The starting design is a nanobody (VHH) that sits against the GrdX protein of Acetomicrobium, using all three CDRs and a few framework residues.

Target sequence: MIIISNNQRVTSFFNENEKVIFVEGSPLRVLREAKKYVHIGYALYGHPLAGNDRLWVNPYRTVVLVGPYKTINSRSVVAIEESIERLCYCVSYFDMNPSRLDDYSLIDYELLISMFPMQEFLIEDEKEVLL

Starting nanobody: QVQLVESGGGLVQAGDSLRLSCAASGRSFSPYLLGWFRQAPGKERERVASINVIIGKTDYADSVKGRFTISRDNAKRTLYLQMNTLKPEDTAVYYCAALDPLKRYYWGQGTQVTVSS

The two are predicted to dock like this:
Amino acid sequence: MIIISNNQRVTSFFNENEKVIFVEGSPLRVLREAKKYVHIGYALYGHPLAGNDRLWVNPYRTVVLVGPYKTINSRSVVAIEESIERLCYCVSYFDMNPSRLDDYSLIDYELLISMFPMQEFLIEDEKEVLL
Amino acid sequence: QVQLVESGGGLVQAGDSLRLSCAASGRSFSPYLLGWFRQAPGKERERVASINVIIGKTDYADSVKGRFTISRDNAKRTLYLQMNTLKPEDTAVYYCAALDPLKRYYWGQGTQVTVSS
């Protein structure tokens, strides 16, 4: 698993057991770095613009990748390319107000944590998988 | 592709300690939840302990709280269960399990733990 982020709150949280890549710059640079891994067989865990309708002004972004796999995940390729294209039209809308940056950083971090709930372990037997 | 192999099971006496290990092998193994389950004869499989390896949170069944400790070594791709103060009711087949972010489940073959009185 790889975590790519421009948010130091995220990169400081994870220990050395997970691959964490810090990217300086806007969310667009985060997505461009993630694109490199998608094209070598990593799959996106969640949408790269998750919460984008409410969070398009947030200057922080975190992307999670799983793999690599033998075959390129076509859904991940479409999602990352469309997300990059969308952010290219929105770059001037990132809110860089210093008084709000800490809250934006926390929001991005909390969105990441919400992707990994403790209660998803629902097991009956090896023949049955409930999600 | 991905294989989970338990070890460290055996026959012990009540009050003894035992450490189970679960080794992961294969490519593309990126779990976010790891756990130990057990199944006693004639009973349903039950969760014993779990760890979220992303956020580091653990959870335990009430029957094992304070006696069992789940841990991992990510560098060795190994999950552990330290079982202290073992009781006859802890007798079961113990299974290692993993859940990846793509909602795929992985199970070991199990290791027998028998606690005599």

Numbering is sequential along each chain, not by an antibody scheme. Binder residues Leu33, Phe37, Ser50, Ala97, Leu99 and Tyr105 gather around target Phe121, while binder Lys103 forms a salt bridge with the neighbouring target Glu120. All structures and binding outcomes here are computed; none is measured. Each round mutates the parent, meaning the best nanobody so far.

Round 1 puts tryptophan in place of Ile54, and predicted affinity falls. In the parent, this CDR2 isoleucine lies against a hydrophobic patch of target Met1, Phe14 and Phe116. The variant cannot be placed reliably, so its contacts offer no explanation.

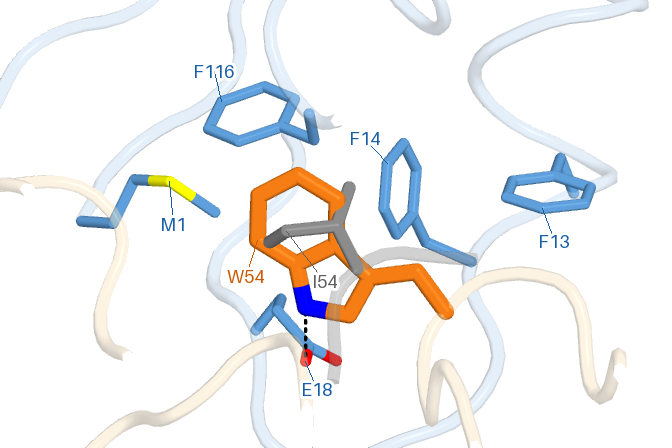
Tryptophan (new, orange) in place of Ile54 (old, gray), with target Met1, Phe14, Glu18 and Phe116 (blue). Each close-up shows one of several predicted models, with close polar atoms joined by dashes; the text counts only contacts that most of the models share.

In round 2, histidine in place of Tyr32 is expected to reduce affinity. The CDR1 tyrosine rests on target Phe116 and Glu120 and hydrogen-bonds to the Pro117 backbone. No dependable pose emerges, but a smaller, more polar ring may cover this surface less well.

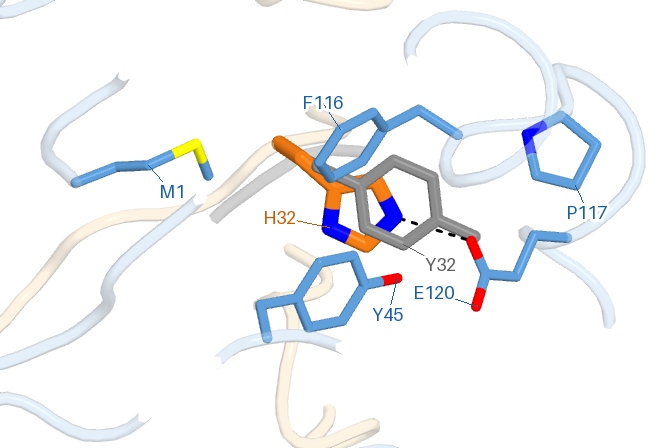
Histidine in place of Tyr32, with target Phe116, Pro117 and Glu120.

Round 3, with asparagine in place of Tyr32, gives a poorer predicted binder. Its placement is uncertain; a short amide probably cannot replace the ring's packing against target Phe116.

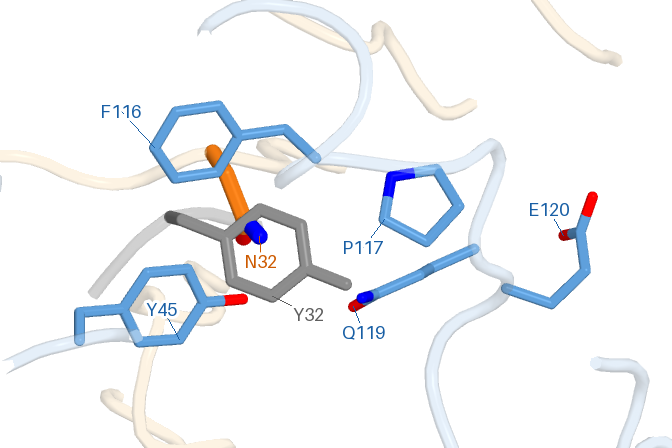
Asparagine in place of Tyr32, near target Phe116, Pro117 and Glu120.

Round 4 combines glutamate in place of Tyr32, proline in place of Ala97 and leucine in place of Tyr105, and is predicted to bind more weakly. Both original CDR3 residues touch target Phe121, and binder Tyr105 also meets target Val129 and hydrogen-bonds to the Glu120 and Leu122 backbone. The new pose is unresolved, and no single mutation can be blamed.

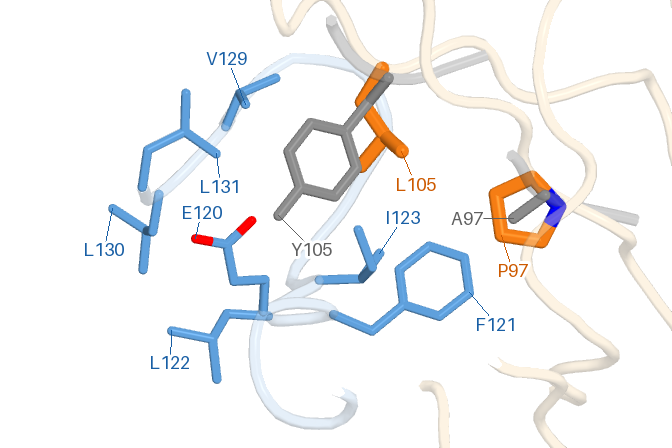
Leucine in place of Tyr105 and proline in place of Ala97, overlaid on the parent's pose by target Glu120, Phe121 and Leu122.

With leucine in place of Ile55 in round 5, predicted affinity is essentially unchanged. This CDR2 position keeps its contact with target Ile113 and loses Phe13, while binder Ile54 picks up target Glu18. The two similar hydrophobic side chains seem roughly interchangeable, and the parent stays.

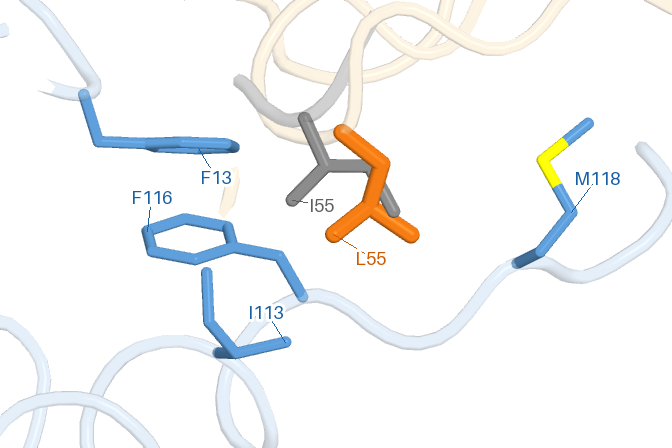
Leucine in place of Ile55, with target Phe13 and Ile113.

Round 6 tries arginine in place of Tyr32, which lowers predicted affinity. There is no trustworthy pose, but a flexible, charged chain may be a poor substitute for an aromatic face against target Phe116.

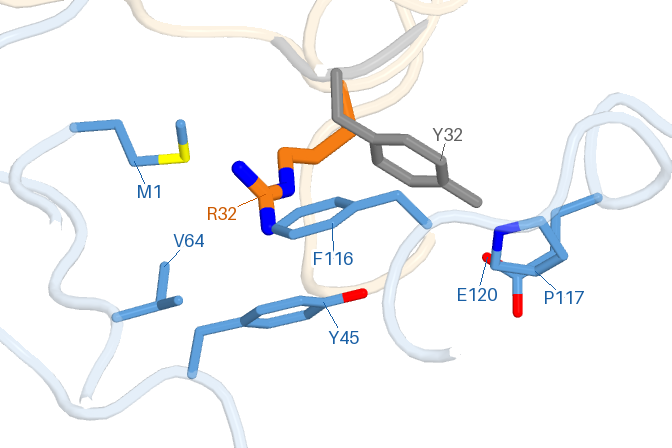
Arginine in place of Tyr32, overlaid on the parent's pose by target Phe116, Pro117 and Glu120.

Phenylalanine in place of Ile54, in round 7, is expected to reduce affinity. Whether the ring preserves the packing on target Met1, Phe14 and Phe116 is unclear, as the complex is not modelled with confidence. Aromatic bulk alone apparently does not help here.

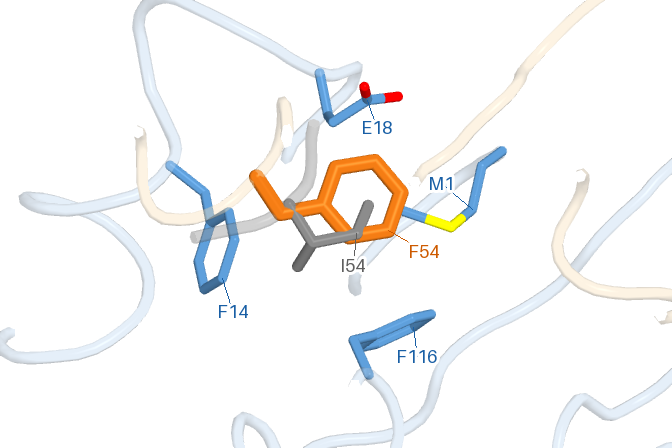
Phenylalanine in place of Ile54, with target Met1, Phe14 and Phe116.

Round 8 introduces arginine in place of Asn52, and predicted affinity falls. The CDR2 asparagine hydrogen-bonds to the backbone of target Phe116 and touches Met118. Arginine may be too long for so close a partner, though no reliable pose confirms this.

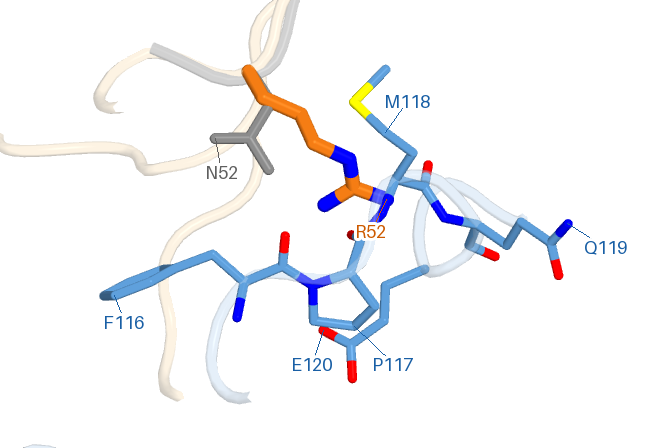
Arginine in place of Asn52, overlaid on the parent's pose by target Phe116 and Met118.

Round 9 brings isoleucine in place of Ser50, tryptophan in place of Ile54 and lysine in place of Tyr105, and the variant is predicted to bind more tightly. In CDR2, Ile50 adds target Met118 to the serine's contact with Phe121, plausibly suiting these nonpolar neighbours. Binder Trp54 keeps the isoleucine's partners and adds target Glu18. Binder Lys105 still touches target Phe121 but leaves Val129, and the hydrogen bonds to the target backbone shift from Glu120 and Leu122 to Phe121 and Ile123. Target Met1 gains a contact with binder Pro101 and loses its hydrogen bond with binder Ser30.

Because Trp54 alone lowers predicted affinity, its companions appear to accommodate or outweigh it. All three mutations pass into the new parent.

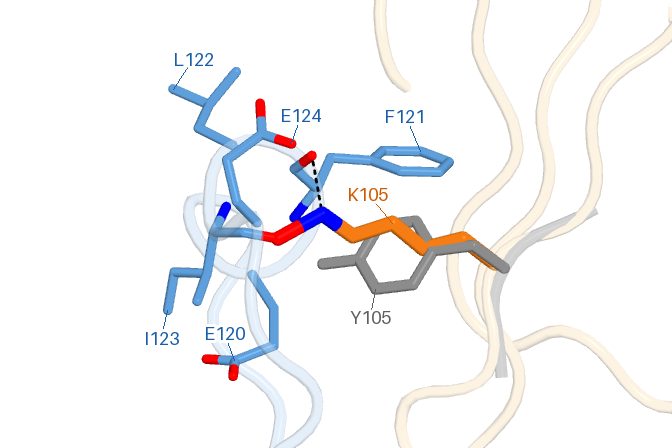
Lysine in place of Tyr105, with the earlier binder overlaid on the new pose by target Glu120, Phe121, Leu122 and Ile123.

In round 10, glutamate in place of Ser30, valine in place of Ile51 and histidine in place of Leu102 yield a poorer predicted binder. In the parent, CDR1 Ser30 now hydrogen-bonds to target Glu18, CDR2 Ile51 only grazes target Met118, and CDR3 Leu102 lies on target Val66. Repulsion between the new glutamate and target Glu18 is possible, but the pose is uncertain and the effects cannot be separated.

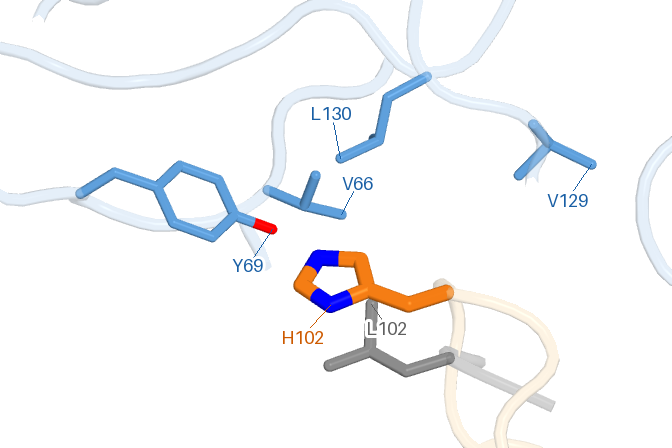
Histidine in place of Leu102, with target Val66 and Tyr69.

Round 11 sets histidine in place of Ser30, phenylalanine in place of Tyr32 and histidine in place of Leu33, and predicted affinity falls sharply. These CDR1 mutations alter the partner of target Glu18, remove the tyrosine hydroxyl, and put a polar ring where leucine meets target Met118 and Phe121. Any of them could contribute, and no convincing complex is obtained.

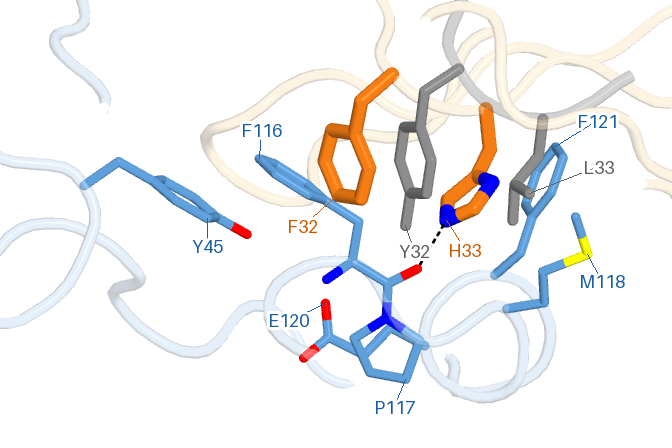
Histidine in place of Leu33 and phenylalanine in place of Tyr32, with target Phe116, Met118 and Phe121.

Round 12, with phenylalanine in place of Tyr32, leucine in place of Ile55 and lysine in place of Arg104, is predicted to bind more weakly. Phenylalanine lacks the hydroxyl to bond with target Pro117. Binder Ile55 contacts target Ile113, and CDR3 Arg104 only brushes target Glu126. The leucine is neutral in round 5, which points tentatively to the other two, but the parent differs and this variant has no settled pose.

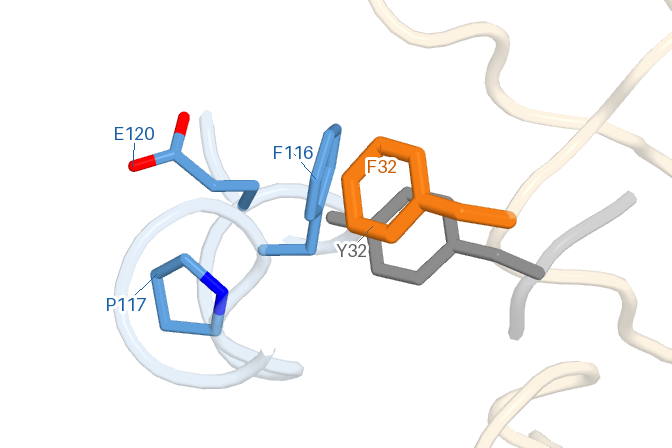
Phenylalanine in place of Tyr32, beside target Phe116, Pro117 and Glu120.

Tyrosine in place of Lys103, in round 13, is expected to reduce affinity. The CDR3 lysine hydrogen-bonds to target Tyr45, lies along Val129 and pairs with Glu120. The variant's placement is doubtful, but a neutral ring cannot keep that salt bridge, a likely cost.

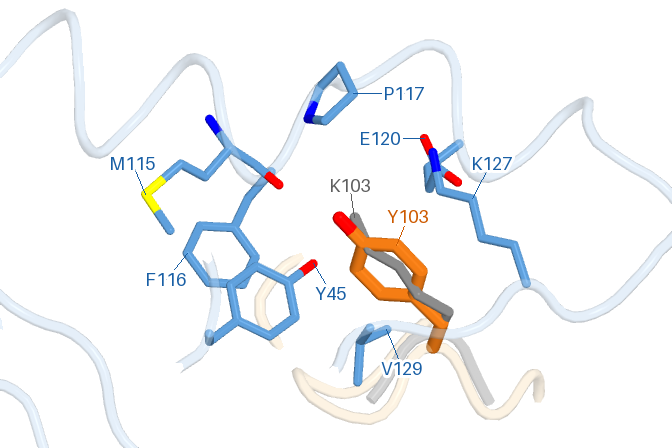
Tyrosine in place of Lys103, overlaid on the parent's pose by target Tyr45, Glu120 and Val129.

Round 14 puts leucine in place of Gly35, and predicted affinity drops. The CDR1 glycine hardly reaches target Phe121. The leucine does contact that ring, as now does binder Trp107, but binder Leu33 and Ile50 lose it. The added bulk seems to displace existing packing.

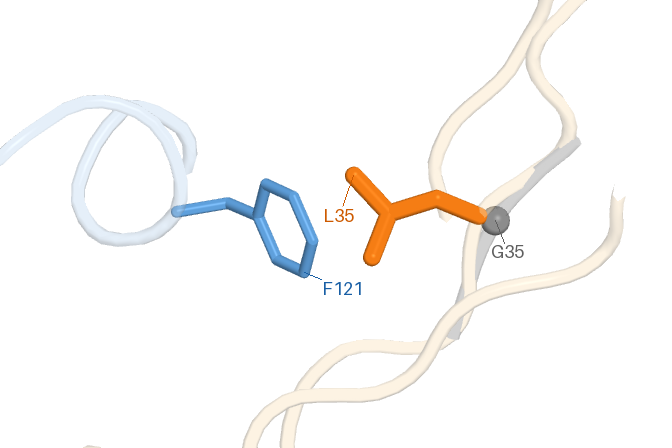
Leucine in place of Gly35, with the earlier binder overlaid on the new pose by target Phe121.

In round 15, arginine in place of Ser30 is expected to enhance affinity. The position trades its hydrogen bond with target Glu18 for one to the backbone of target Asn17, and binder Trp54 bonds to Glu18 instead. Longer reach and a positive charge near that acidic residue may both help. Arg30 is carried forward.

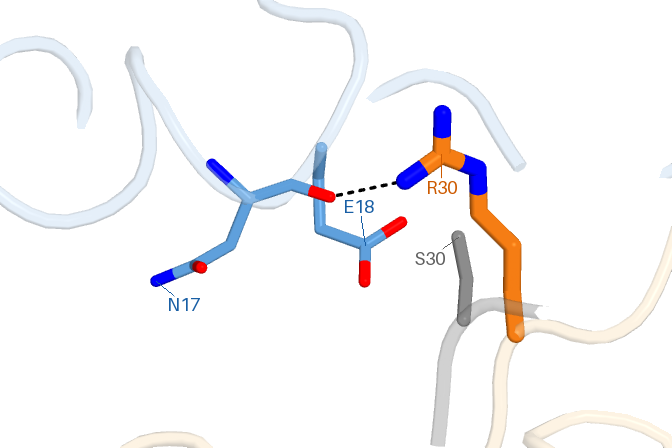
Arginine in place of Ser30, with target Asn17 and Glu18.

With histidine in place of Asn52 in round 16, predicted affinity rises. In this parent the asparagine only touches target Met118; histidine keeps that contact and restores the hydrogen bond to the Phe116 backbone, suggesting that a compact donor fits. Binder Trp54 gains target Phe13 but loses its bond to Glu18. Binder Tyr32 also gives up its bond to target Pro117, and binder Lys105 its packing on target Phe121. The variant becomes the parent.

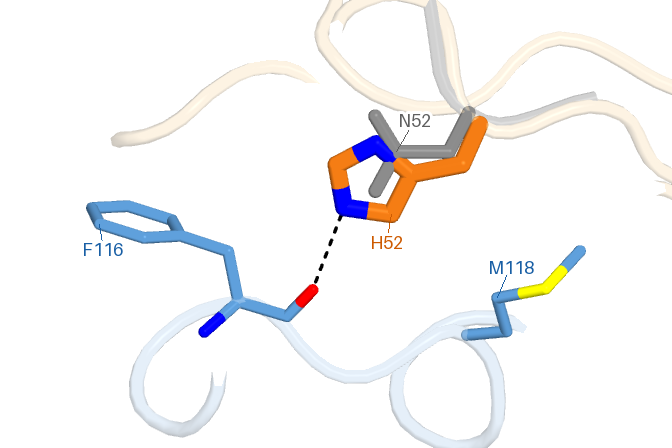
Histidine in place of Asn52, with target Phe116 and Met118.

Round 17 combines tryptophan in place of Tyr32, tyrosine in place of Ile50 and arginine in place of Leu102, giving a better predicted binder. Binder Trp32 spreads from target Phe116 onto Pro117 and Glu120. Binder Tyr50 retains target Met118 and Phe121, adds Leu122 and hydrogen-bonds to the Met118 backbone. Binder Arg102 keeps target Val66 and reaches Tyr69. Broader coverage probably explains the gain, though no mutation can be credited alone. All three are kept.

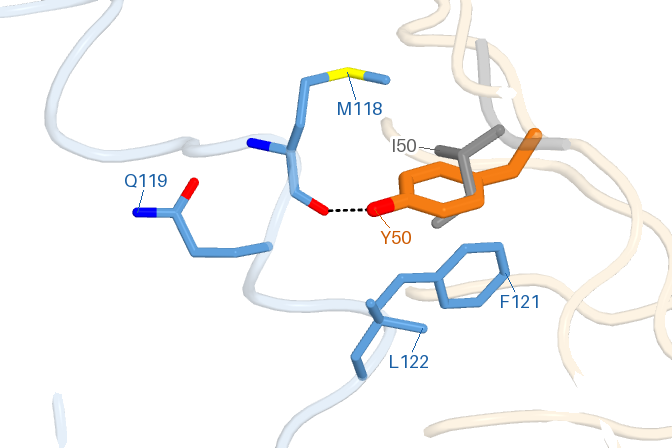
Tyrosine in place of Ile50, with target Met118, Phe121 and Leu122.

Round 18 tests tyrosine in place of Lys103 on this parent, and the variant is predicted to bind far more weakly. The lysine here nestles against target Tyr45, Glu120 and Val129, with its hydrogen bond and salt bridge intact. As in round 13, no reliable pose results, and the lost charge is a plausible cause.

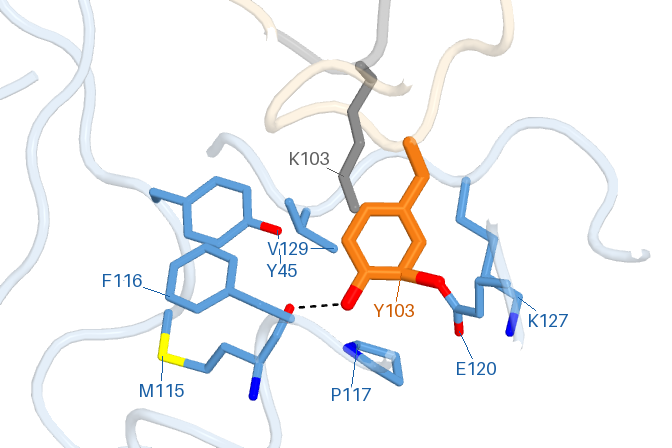
Tyrosine in place of Lys103, with target Tyr45, Glu120 and Val129.

The best design overall is that of round 17, a far better predicted binder than the start, with a confidently modelled interface. It carries Arg30, Trp32, Tyr50, His52, Trp54, Arg102 and Lys105.

Final nanobody: QVQLVESGGGLVQAGDSLRLSCAASGRSFRPWLLGWFRQAPGKERERVAYIHVWIGKTDYADSVKGRFTISRDNAKRTLYLQMNTLKPEDTAVYYCAALDPRKRKYWGQGTQVTVSS

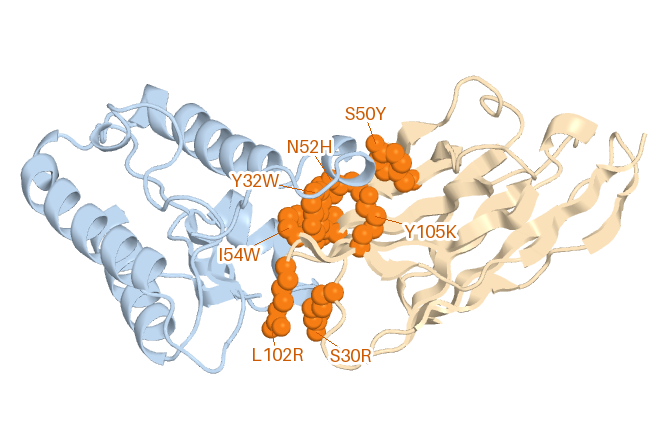
The whole final complex, with the target pale blue, the binder pale orange and side chains that differ from the start as orange spheres.

The predictions favor a binder that grips the target stretch from Phe116 to Leu122, covering its hydrophobic side chains and hydrogen-bonding to its backbone. Binder Leu33, Phe37, Tyr50, Ala97 and Leu99 surround target Phe121, while binder Lys103 supplies the positive charge for target Glu120. Single mutations support a compact hydrogen-bond donor, histidine, at binder position 52 and arginine at 30. Large aromatics at 32, 50 and 54 and long basic side chains at 102 and 105 are favored only as parts of combinations, and position 55 accepts isoleucine or leucine in the starting design. The predictions disfavor small polar or charged residues at 32, leucine's bulk at 35, arginine at 52, an aromatic introduced alone at 54 and, especially, tyrosine in place of Lys103.